The target, an ATP-cone domain-containing protein from Clostridia: MKVIKRDGKLQEFDLIKIKTSIHRASCDAMQPLNESDIENVAKSIEKGLKNYQKENIHSDIIQKFVLRELEKQGFKVVAEYYNQGKVNNKKESR

The starting design, a 68-residue minibinder: SSIIIRIFKSAVKEVFEKNGSPEFGSVFRSFKKRLKENGIKISETELLDINRDLYSAEFGDEDASDYN

Folding the sequences together gives this model.
């Protein structure tokens, strides 16, 4: 499974990238998720993406699955911070 | 610390030799394994931070970002 980025480039899908981003968003929200919460959300996202049954998945679709799952599991503020980073293209200034 | 950075660079080298590129997830898995082999205990959440920071320092923020 590959990810179609907004510029049209393909990148390998890796759940570790999703876990990293969720962790950062939870810390930015001052509501840090523990390892178990991150794992549960990530596993549910992966399961949802498998059921989507696409060889290549647009990054916007991945974003929707992440947001939906965070909200479903009660992490709405974390979802807000995750979404804010995606709108801003998540570029870190130094 | 310099020991953690050396372990990270060893993980990058291993993944590059095996896969032809230092794929983010593969580097993370090798880095985690090597930290354990060296008796260095780090929580999973701290490891996610350290790996991203070191990966970004080596390859740039775009490569360390998720799919945005």
């Amino acid at each position: 499974m590959k990810v179609i980025k907004r510029d049209g480039k393909l990148q390998e899908f890796d759940l570790i990238k999703i876990k990293t981003s969720i962790h950062r968003a939870s810390c930015d929200a001052m509501q840090p998720l523990n390892e178990s919460d991150i794992e549960n959300v990530a596993k549910s996202i992966e399961k949802g993406l498998k059921n989507y049954q696409k060889e290549n998945i647009h990054s916007d679709i991945i974003q929707k699955f992440v947001l939906r799952e965070l909200e479903k599991q009660g992490f709405k503020v974390v979802a807000e911070y995750y979404n804010q980073g995606k709108v801003n293209n998540k570029k870190e200034s130094r | 610390s310099s020991i953690i950075i050396r372990i990270f660079k060893s993980a990058v080298k291993e993944v590059f030799e095996k896969n032809g590129s230092p794929e983010f997830g593969s580097v993370f898995r090798s880095f985690k394994k090597r930290l354990k082999e060296n008796g260095i205990k780090i929580s999973e959440t701290e490891l996610l931070d350290i790996n991203r920071d070191l990966y970004s320092a080596e390859f740039g923020d775009e490569d360390a970002s998720d799919y945005n």

The site centres on a target helix carrying I16, K17, I18, K19, T20, S21, H23 and R24, a mix of hydrophobic, small polar and basic side chains. Target residues N34, E35, I38 and E39 extend it on one side. Another part is formed by the target's V3, Q11, F13 and I62, with K86 and N89 nearby. The binder meets this surface with helix 2, helix 3 and its C-terminal loop.

All structures and binding outcomes described here are computed predictions, not measurements. Each variant is compared with the template, the best design up to that point, beginning with the starting design. Mutations are always in the binder.

## N68T

What happens when N68T puts threonine at the binder's C-terminus? The mutation is predicted to be neutral. Asparagine only grazes target K5, R6 and N89, and threonine stays just as loosely beside the first two. Binder Y67 loses its hydrogen bond to the backbone of target E12 at no evident cost. The template is unchanged.

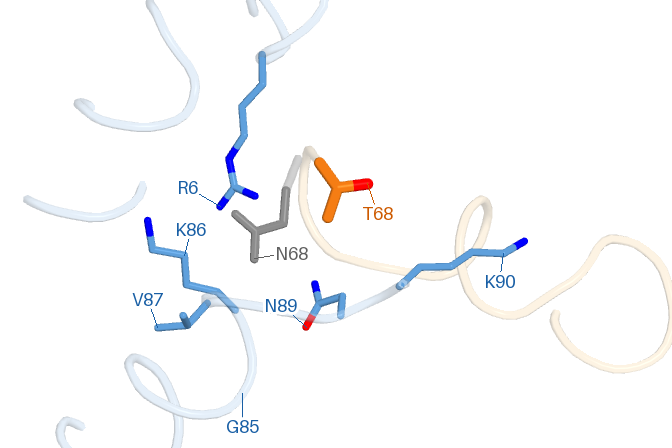
N68T, with the old side chain in gray, the new one in orange, and target residues including R6, K86 and N89 in blue. Dashes in these pictures mark polar contacts in a single prediction; a bond that most other predictions lack is treated as absent in the text.

## F24D and E62R

How does the binder fare with F24D in helix 2 and E62R in the C-terminal loop? The pair is predicted to be severely damaging and is not kept. In the template, F24 rests against target I16 and K17, while E62 lies near the like charge of target D7. The variant cannot be placed reliably on the target. Replacing a hydrophobic ring with a small charged group is a plausible cause, but the effects of the two mutations cannot be separated.

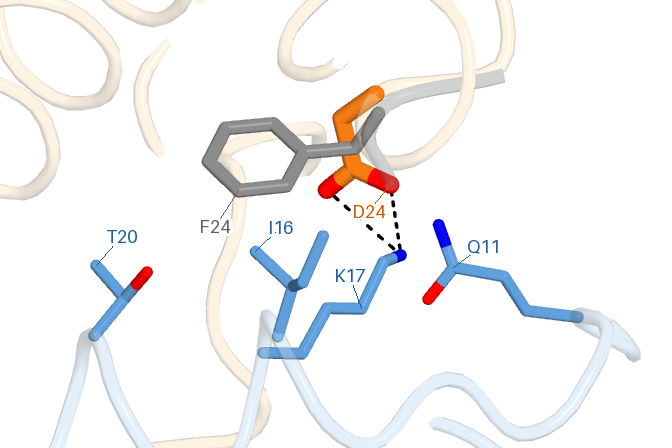
F24D, shown with target Q11, I16, K17 and T20.

## E44L

What does E44L, an exchange of glutamate for leucine in helix 3, do? It is expected to help. The glutamate lies against target E35. Leucine keeps that contact and reaches target E39, while binder L48 gains contact with target T20. Leucine probably suits this acidic patch because it can touch the carbon stems of the glutamates without bringing another negative charge. E44L enters the template.

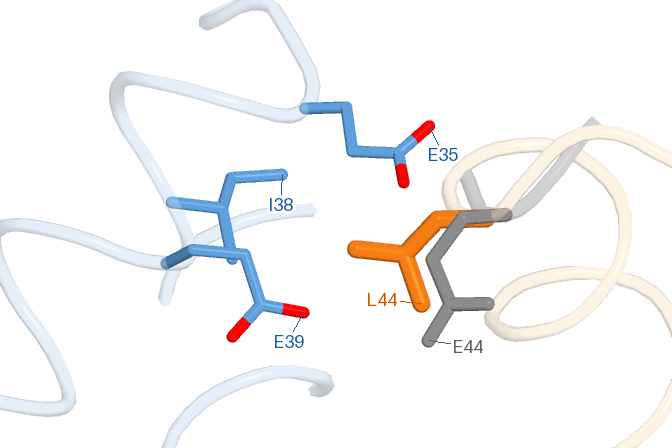
E44L beside target E35, I38 and E39.

## Y67L

Does Y67L, in the C-terminal loop, make a difference? It is predicted to be tolerated, with no gain, so the template keeps tyrosine. The ring nestles among target V3, Q11, F13, K17, I18 and I62, and the side chain hydrogen bonds to the target backbone at E12 and D14. Leucine retains only the K17 contact. The binder shifts, and its D66 gives up some contacts but forms a salt bridge with target K5, while its N68 hydrogen bonds to target Y82. This rearrangement may offset the loss.

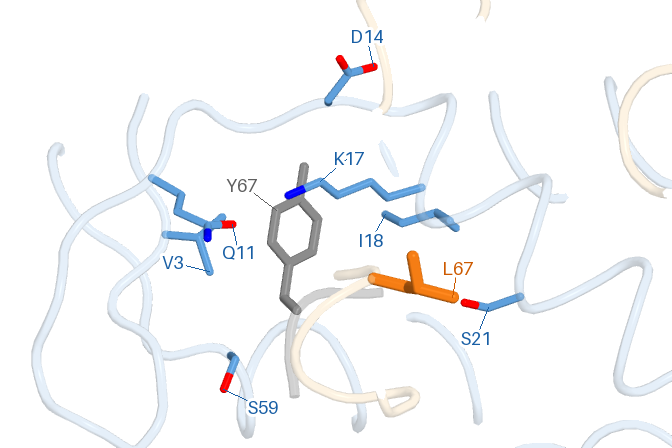
Y67L among target residues including V3, Q11, K17 and I18.

## F28Y

What follows when F28Y adds a hydroxyl to a ring in helix 2? The predicted effect is neutral, and F28 stays. Either ring leans on target I16, and the hydroxyl finds no hydrogen-bonding partner on the target. New contacts elsewhere, from binder L44 to target I38 and from binder D66 to target K17, bring no clear advantage.

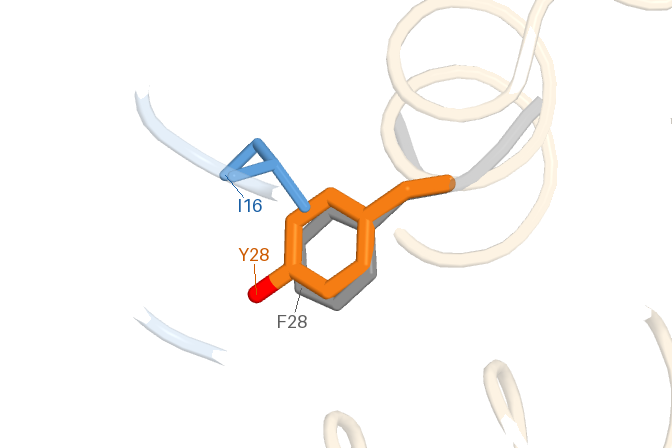
F28Y next to target I16.

## D66V

How does the design respond to D66V in the C-terminal loop? This mutation is predicted to be beneficial and joins the template. Aspartate hydrogen bonds to target S21 and Y82 and forms a salt bridge with target K86. Valine gives these up and settles against target K86 and N89.

The loop adjusts around it. A backbone hydrogen bond to target K17 passes from binder S65 to A64, S65 meets target T20, and binder N68 hydrogen bonds to target N89. One reading is that aspartate's polar bonds do not repay the cost of taking its charge out of water, though the new loop arrangement may matter as much.

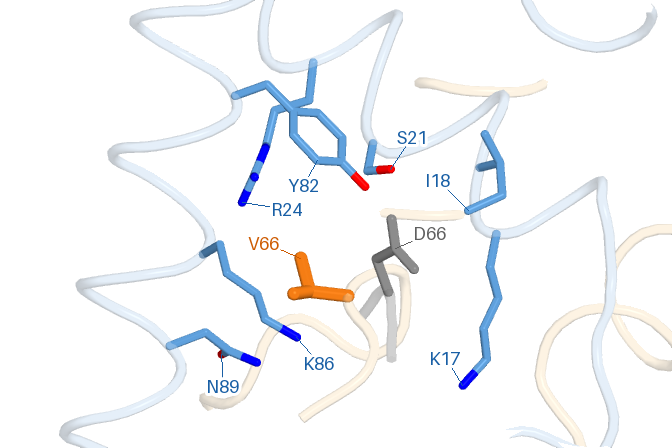
D66V with target residues including S21, Y82, K86 and N89.

## D49E

Does lengthening an acidic side chain in helix 3 with D49E matter? It is expected neither to help nor to hurt. Aspartate touches and hydrogen bonds to target H23, whereas glutamate only brushes it. Binder T45 also loses its backbone hydrogen bond to that histidine, while binder L48 gains contact with target I38. These polar links therefore appear dispensable. The template retains D49.

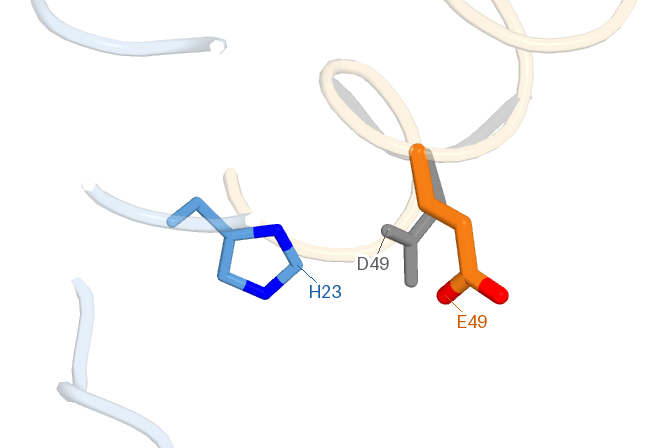
D49E alongside target H23.

## F28W and L48T

What comes of combining F28W in helix 2 with L48T in helix 3? The combination is predicted to be strongly deleterious and is dropped. In the template, F28 touches target I16, and L48 lies across target K19, T20 and H23. No dependable binding arrangement emerges for the variant. Tryptophan may be too bulky, or threonine too short and polar, but this variant cannot tell us which.

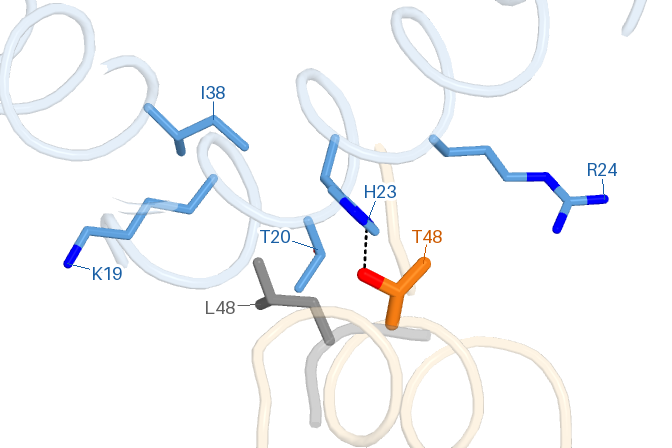
L48T with target K19, T20, H23, R24 and I38.

## Y67G

What if Y67G removes a side chain from the C-terminal loop altogether? This is expected to hurt greatly, and tyrosine stays. The ring's contacts with target V3, Q11, F13, K17 and I18 vanish, as do the hydrogen bonds to the target backbone at E12 and D14. Glycine makes only glancing contacts, and the binder shifts so that its V66 moves from target K86 to K17 and I18. Since leucine is tolerated here, the position probably needs some hydrophobic bulk, or a less flexible backbone than glycine gives.

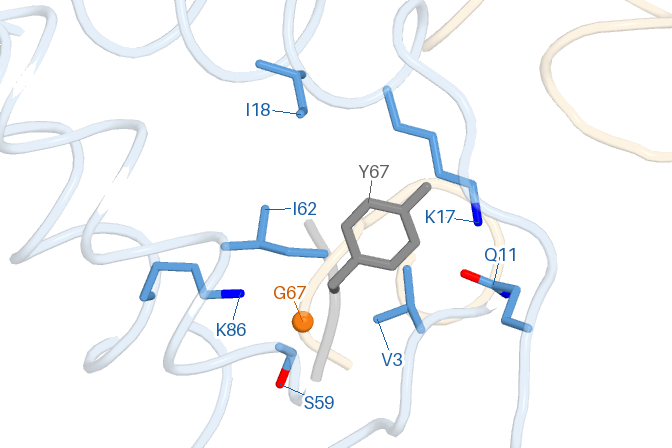
Y67G amid target residues including V3, Q11, K17, I18 and I62.

## E23D

What is the effect of E23D, in the loop before helix 2? The shorter acid is predicted to be tolerated, without improving on the template. Glutamate scarcely reaches target E12, and aspartate sits near the negative charge of target D14. Any repulsion seems to cost little, perhaps because water screens it. The mutation is not carried forward.

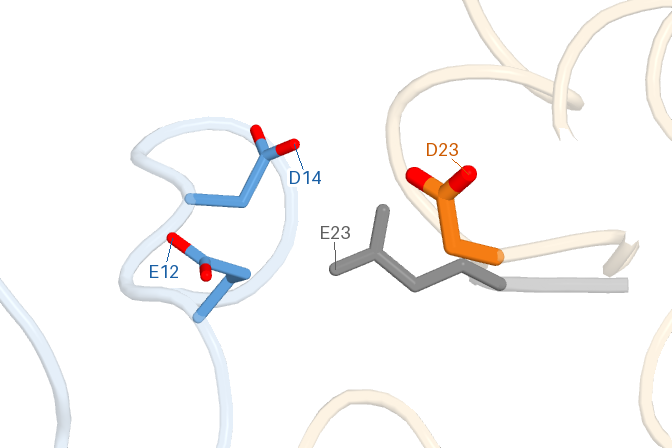
E23D near target E12 and D14.

## S43R

How does the binder take S43R, which adds a positive charge just before helix 3? The variant is predicted to be neutral, leaving the template as it is. Neither serine nor arginine makes a lasting contact with the target. Although target E35 is in the vicinity, a nearby opposite charge does not guarantee a salt bridge.

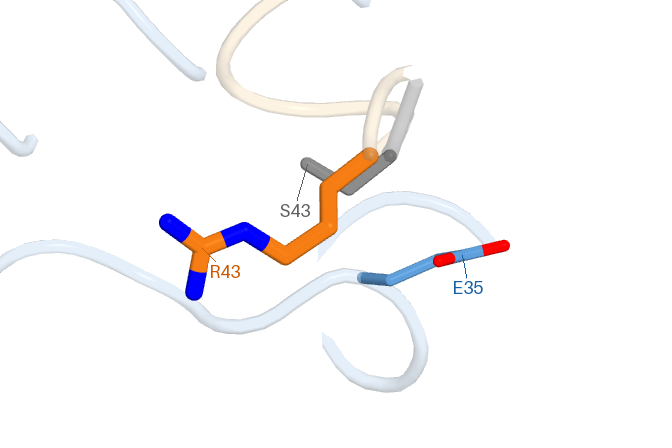
S43R, shown with target E35.

## E23Y and V66A

What do two loop mutations, E23Y and V66A, do together? They are predicted to be damaging, and neither is kept. Tyrosine rests on target E12, which glutamate hardly touches. Alanine loses valine's contacts with target K86 and N89 and instead makes a backbone hydrogen bond to target S21. Binder A64, S65 and N68 also lose their respective links to target K17, T20 and N89. The altered C-terminal loop could explain the result, but so could the new ring.

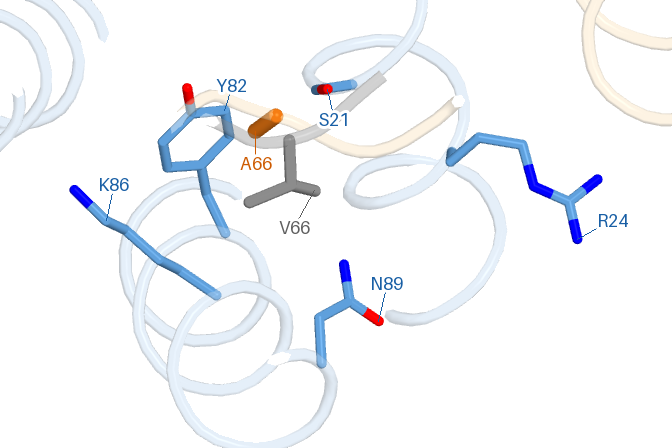
V66A with target S21, R24, Y82, K86 and N89.

## T45L

Does T45L, a larger and more hydrophobic residue in helix 3, change the outlook? It is expected to make little difference. Both residues touch target H23 and hydrogen bond to it through their backbone. Leucine also reaches target N34, and binder S65 picks up target S21, yet added contact does not always make a better design. T45 remains in the template.

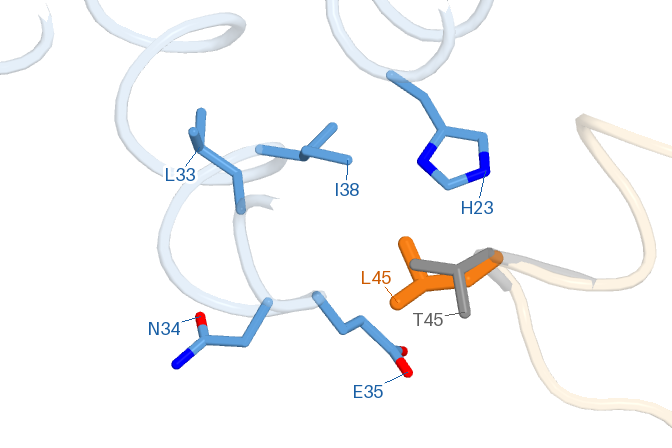
T45L beside target H23, L33, N34, E35 and I38.

## F24L and D49N

What happens with F24L in helix 2 and D49N in helix 3? Together they are predicted to be tolerated, but they do not displace the template. Phenylalanine spans target I16, K17 and T20, while leucine touches only K17. Asparagine loses aspartate's hydrogen bond to target H23 and is left at the edge of contact. Binder T45, L48 and S65 gain contacts with target N34, I38 and S21, respectively, which may compensate. In this setting, binder position 24 does not need a ring.

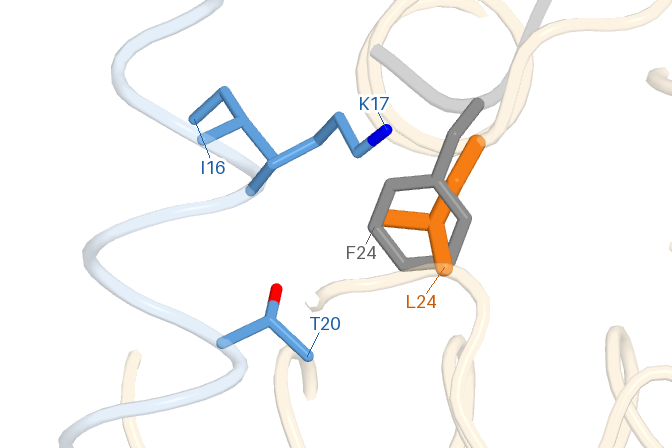
F24L next to target I16, K17 and T20.

## E23F

How does E23F, in the loop leading into helix 2, fare? It is expected to hurt, so glutamate stays. Phenylalanine turns a faint contact with target E12 into a steady one, and the contacts alone do not explain the decline. The result does suggest that a ring here could have contributed to the outcome of E23Y with V66A, which therefore cannot be pinned on alanine.

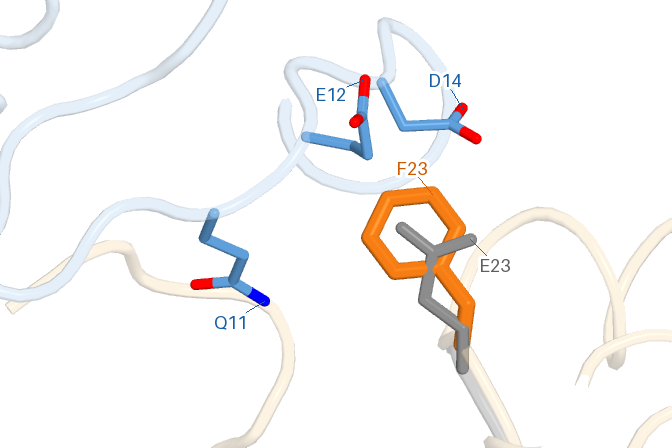
E23F near target Q11, E12 and D14.

## L48Q

What results when L48Q places a polar side chain of similar size in helix 3? The mutation is predicted to be highly deleterious and is set aside. Leucine covers target K19, T20 and H23. Glutamine still touches H23 and adds a hydrogen bond to the backbone of K19, but no longer packs against K19 or T20. Nonpolar contact seems to be worth much more here than a hydrogen bond. That also makes L48T a reasonable suspect in its pairing with F28W.

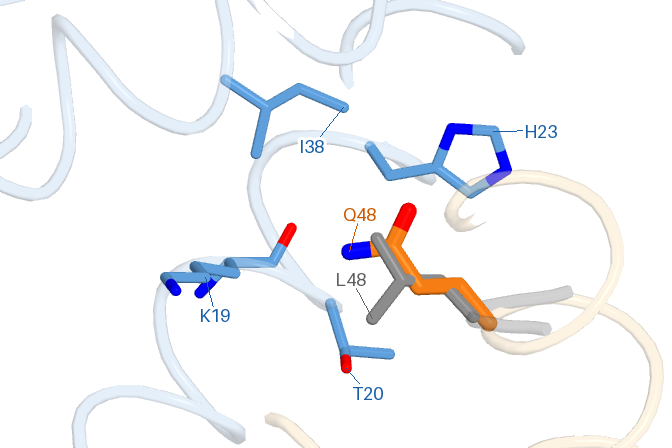
L48Q with target K19, T20, H23 and I38.

## N68F

What does an aromatic C-terminal residue, introduced by N68F, do? The net effect is predicted to be neutral, and N68 is retained. Asparagine hydrogen bonds to target N89 and, through its backbone, to target R6 and S59. Phenylalanine instead occupies the target patch around V3, Q11, F13, I18 and I62, where the template places Y67. As the binder shifts, its R29 loses a salt bridge with target D14 and its F24 loses contact with target T20. The gains and losses appear to cancel.

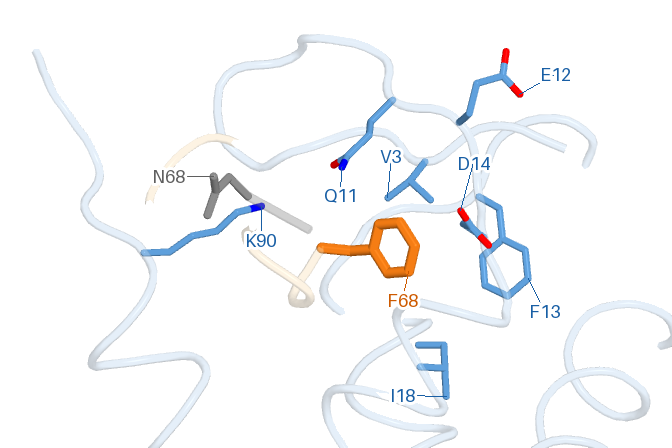
N68F, with the old binder laid onto the new pose and target residues including V3, Q11, F13 and I18.

## R52P

How does helix 3 respond to R52P? The mutation is predicted to be very damaging, and the template keeps arginine. R52 lies against target T20 and R24, despite sharing the latter's positive charge. With proline, the binder's position on the target becomes uncertain. Proline lacks the backbone NH that a helix uses for hydrogen bonding, so it probably distorts helix 3 as well as removing those contacts.

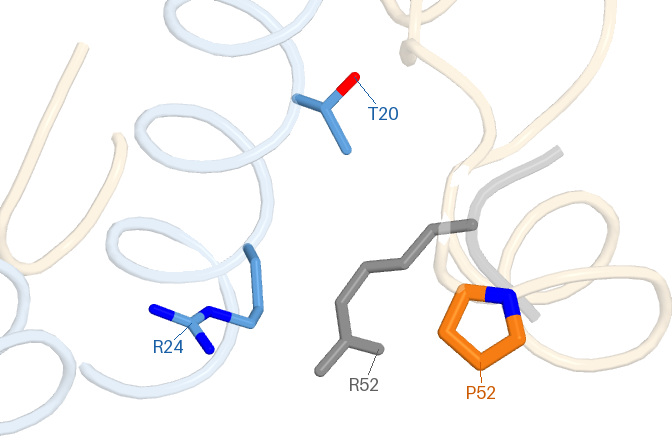
R52P, with the variant laid onto the earlier design's pose beside target T20 and R24.

## D53K and S56A

What is the outcome of D53K and S56A, both in helix 3? The pair is predicted to be advantageous and is carried forward. Neither position has a stable contact with the target before or after. Elsewhere, binder T45 meets target N34, binder L48 reaches target I38, and the backbone of binder E62 hydrogen bonds to target R24. Binder T45 and D49 lose their hydrogen bonds to target H23. The effect is presumably indirect: alanine favors helices, and lysine may ease repulsion within an acidic stretch of the binder. Neither mutation can be credited alone.

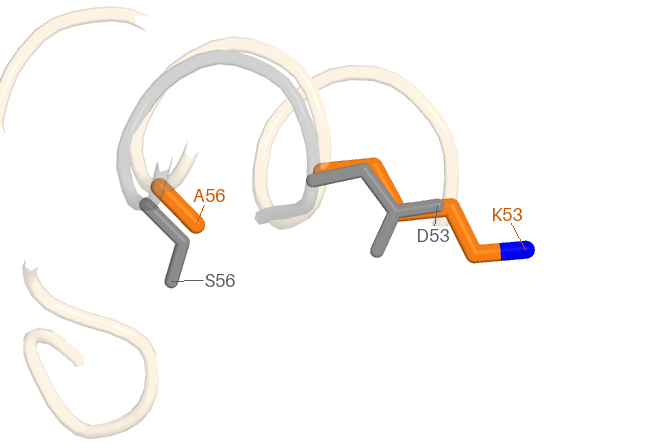
D53K and S56A, with no target residue close enough to be drawn.

## The best design and what the target favors

The best design carries E44L, D53K, S56A and D66V. It is predicted to be far better than the starting design, with a confidently modelled interface.

Its sequence: SSIIIRIFKSAVKEVFEKNGSPEFGSVFRSFKKRLKENGIKISLTELLDINRKLYAAEFGDEDASVYN

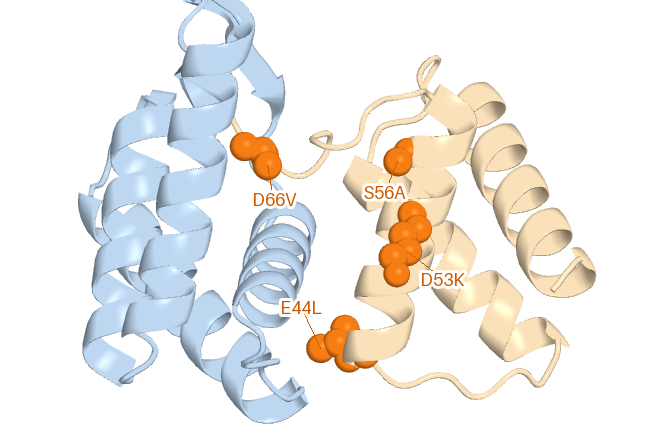
The whole final complex, with the target in pale blue, the binder in pale orange, and side chains that differ from the start as orange spheres.

The predictions favor a binder that lays nonpolar side chains along the target's central helix. The clearest case is binder L48, over target K19, T20, H23 and I38, where glutamine is very costly. Helix 3 also does better with leucine than glutamate at position 44, facing target E35 and E39, and with K53 and A56 together away from direct contact. In helix 2, F24 and F28 cover target I16, while R29 pairs with target D14. Leucine at binder position 24, tested alongside D49N, and tyrosine at 28 are acceptable.

In the binder's C-terminal loop, the predictions favor a substantial hydrophobic side chain at 67, with tyrosine filling the target patch around F13 and I18. Valine is preferred to aspartate at binder position 66, although it is not among the final design's steady contacts. Binder positions 43, 45, 49 and 68 accept the substitutions tried.

The mutations to avoid, on these predictions, are a polar residue at binder position 48, proline at 52, glycine at 67 and an aromatic ring at 23, along with F24D combined with E62R.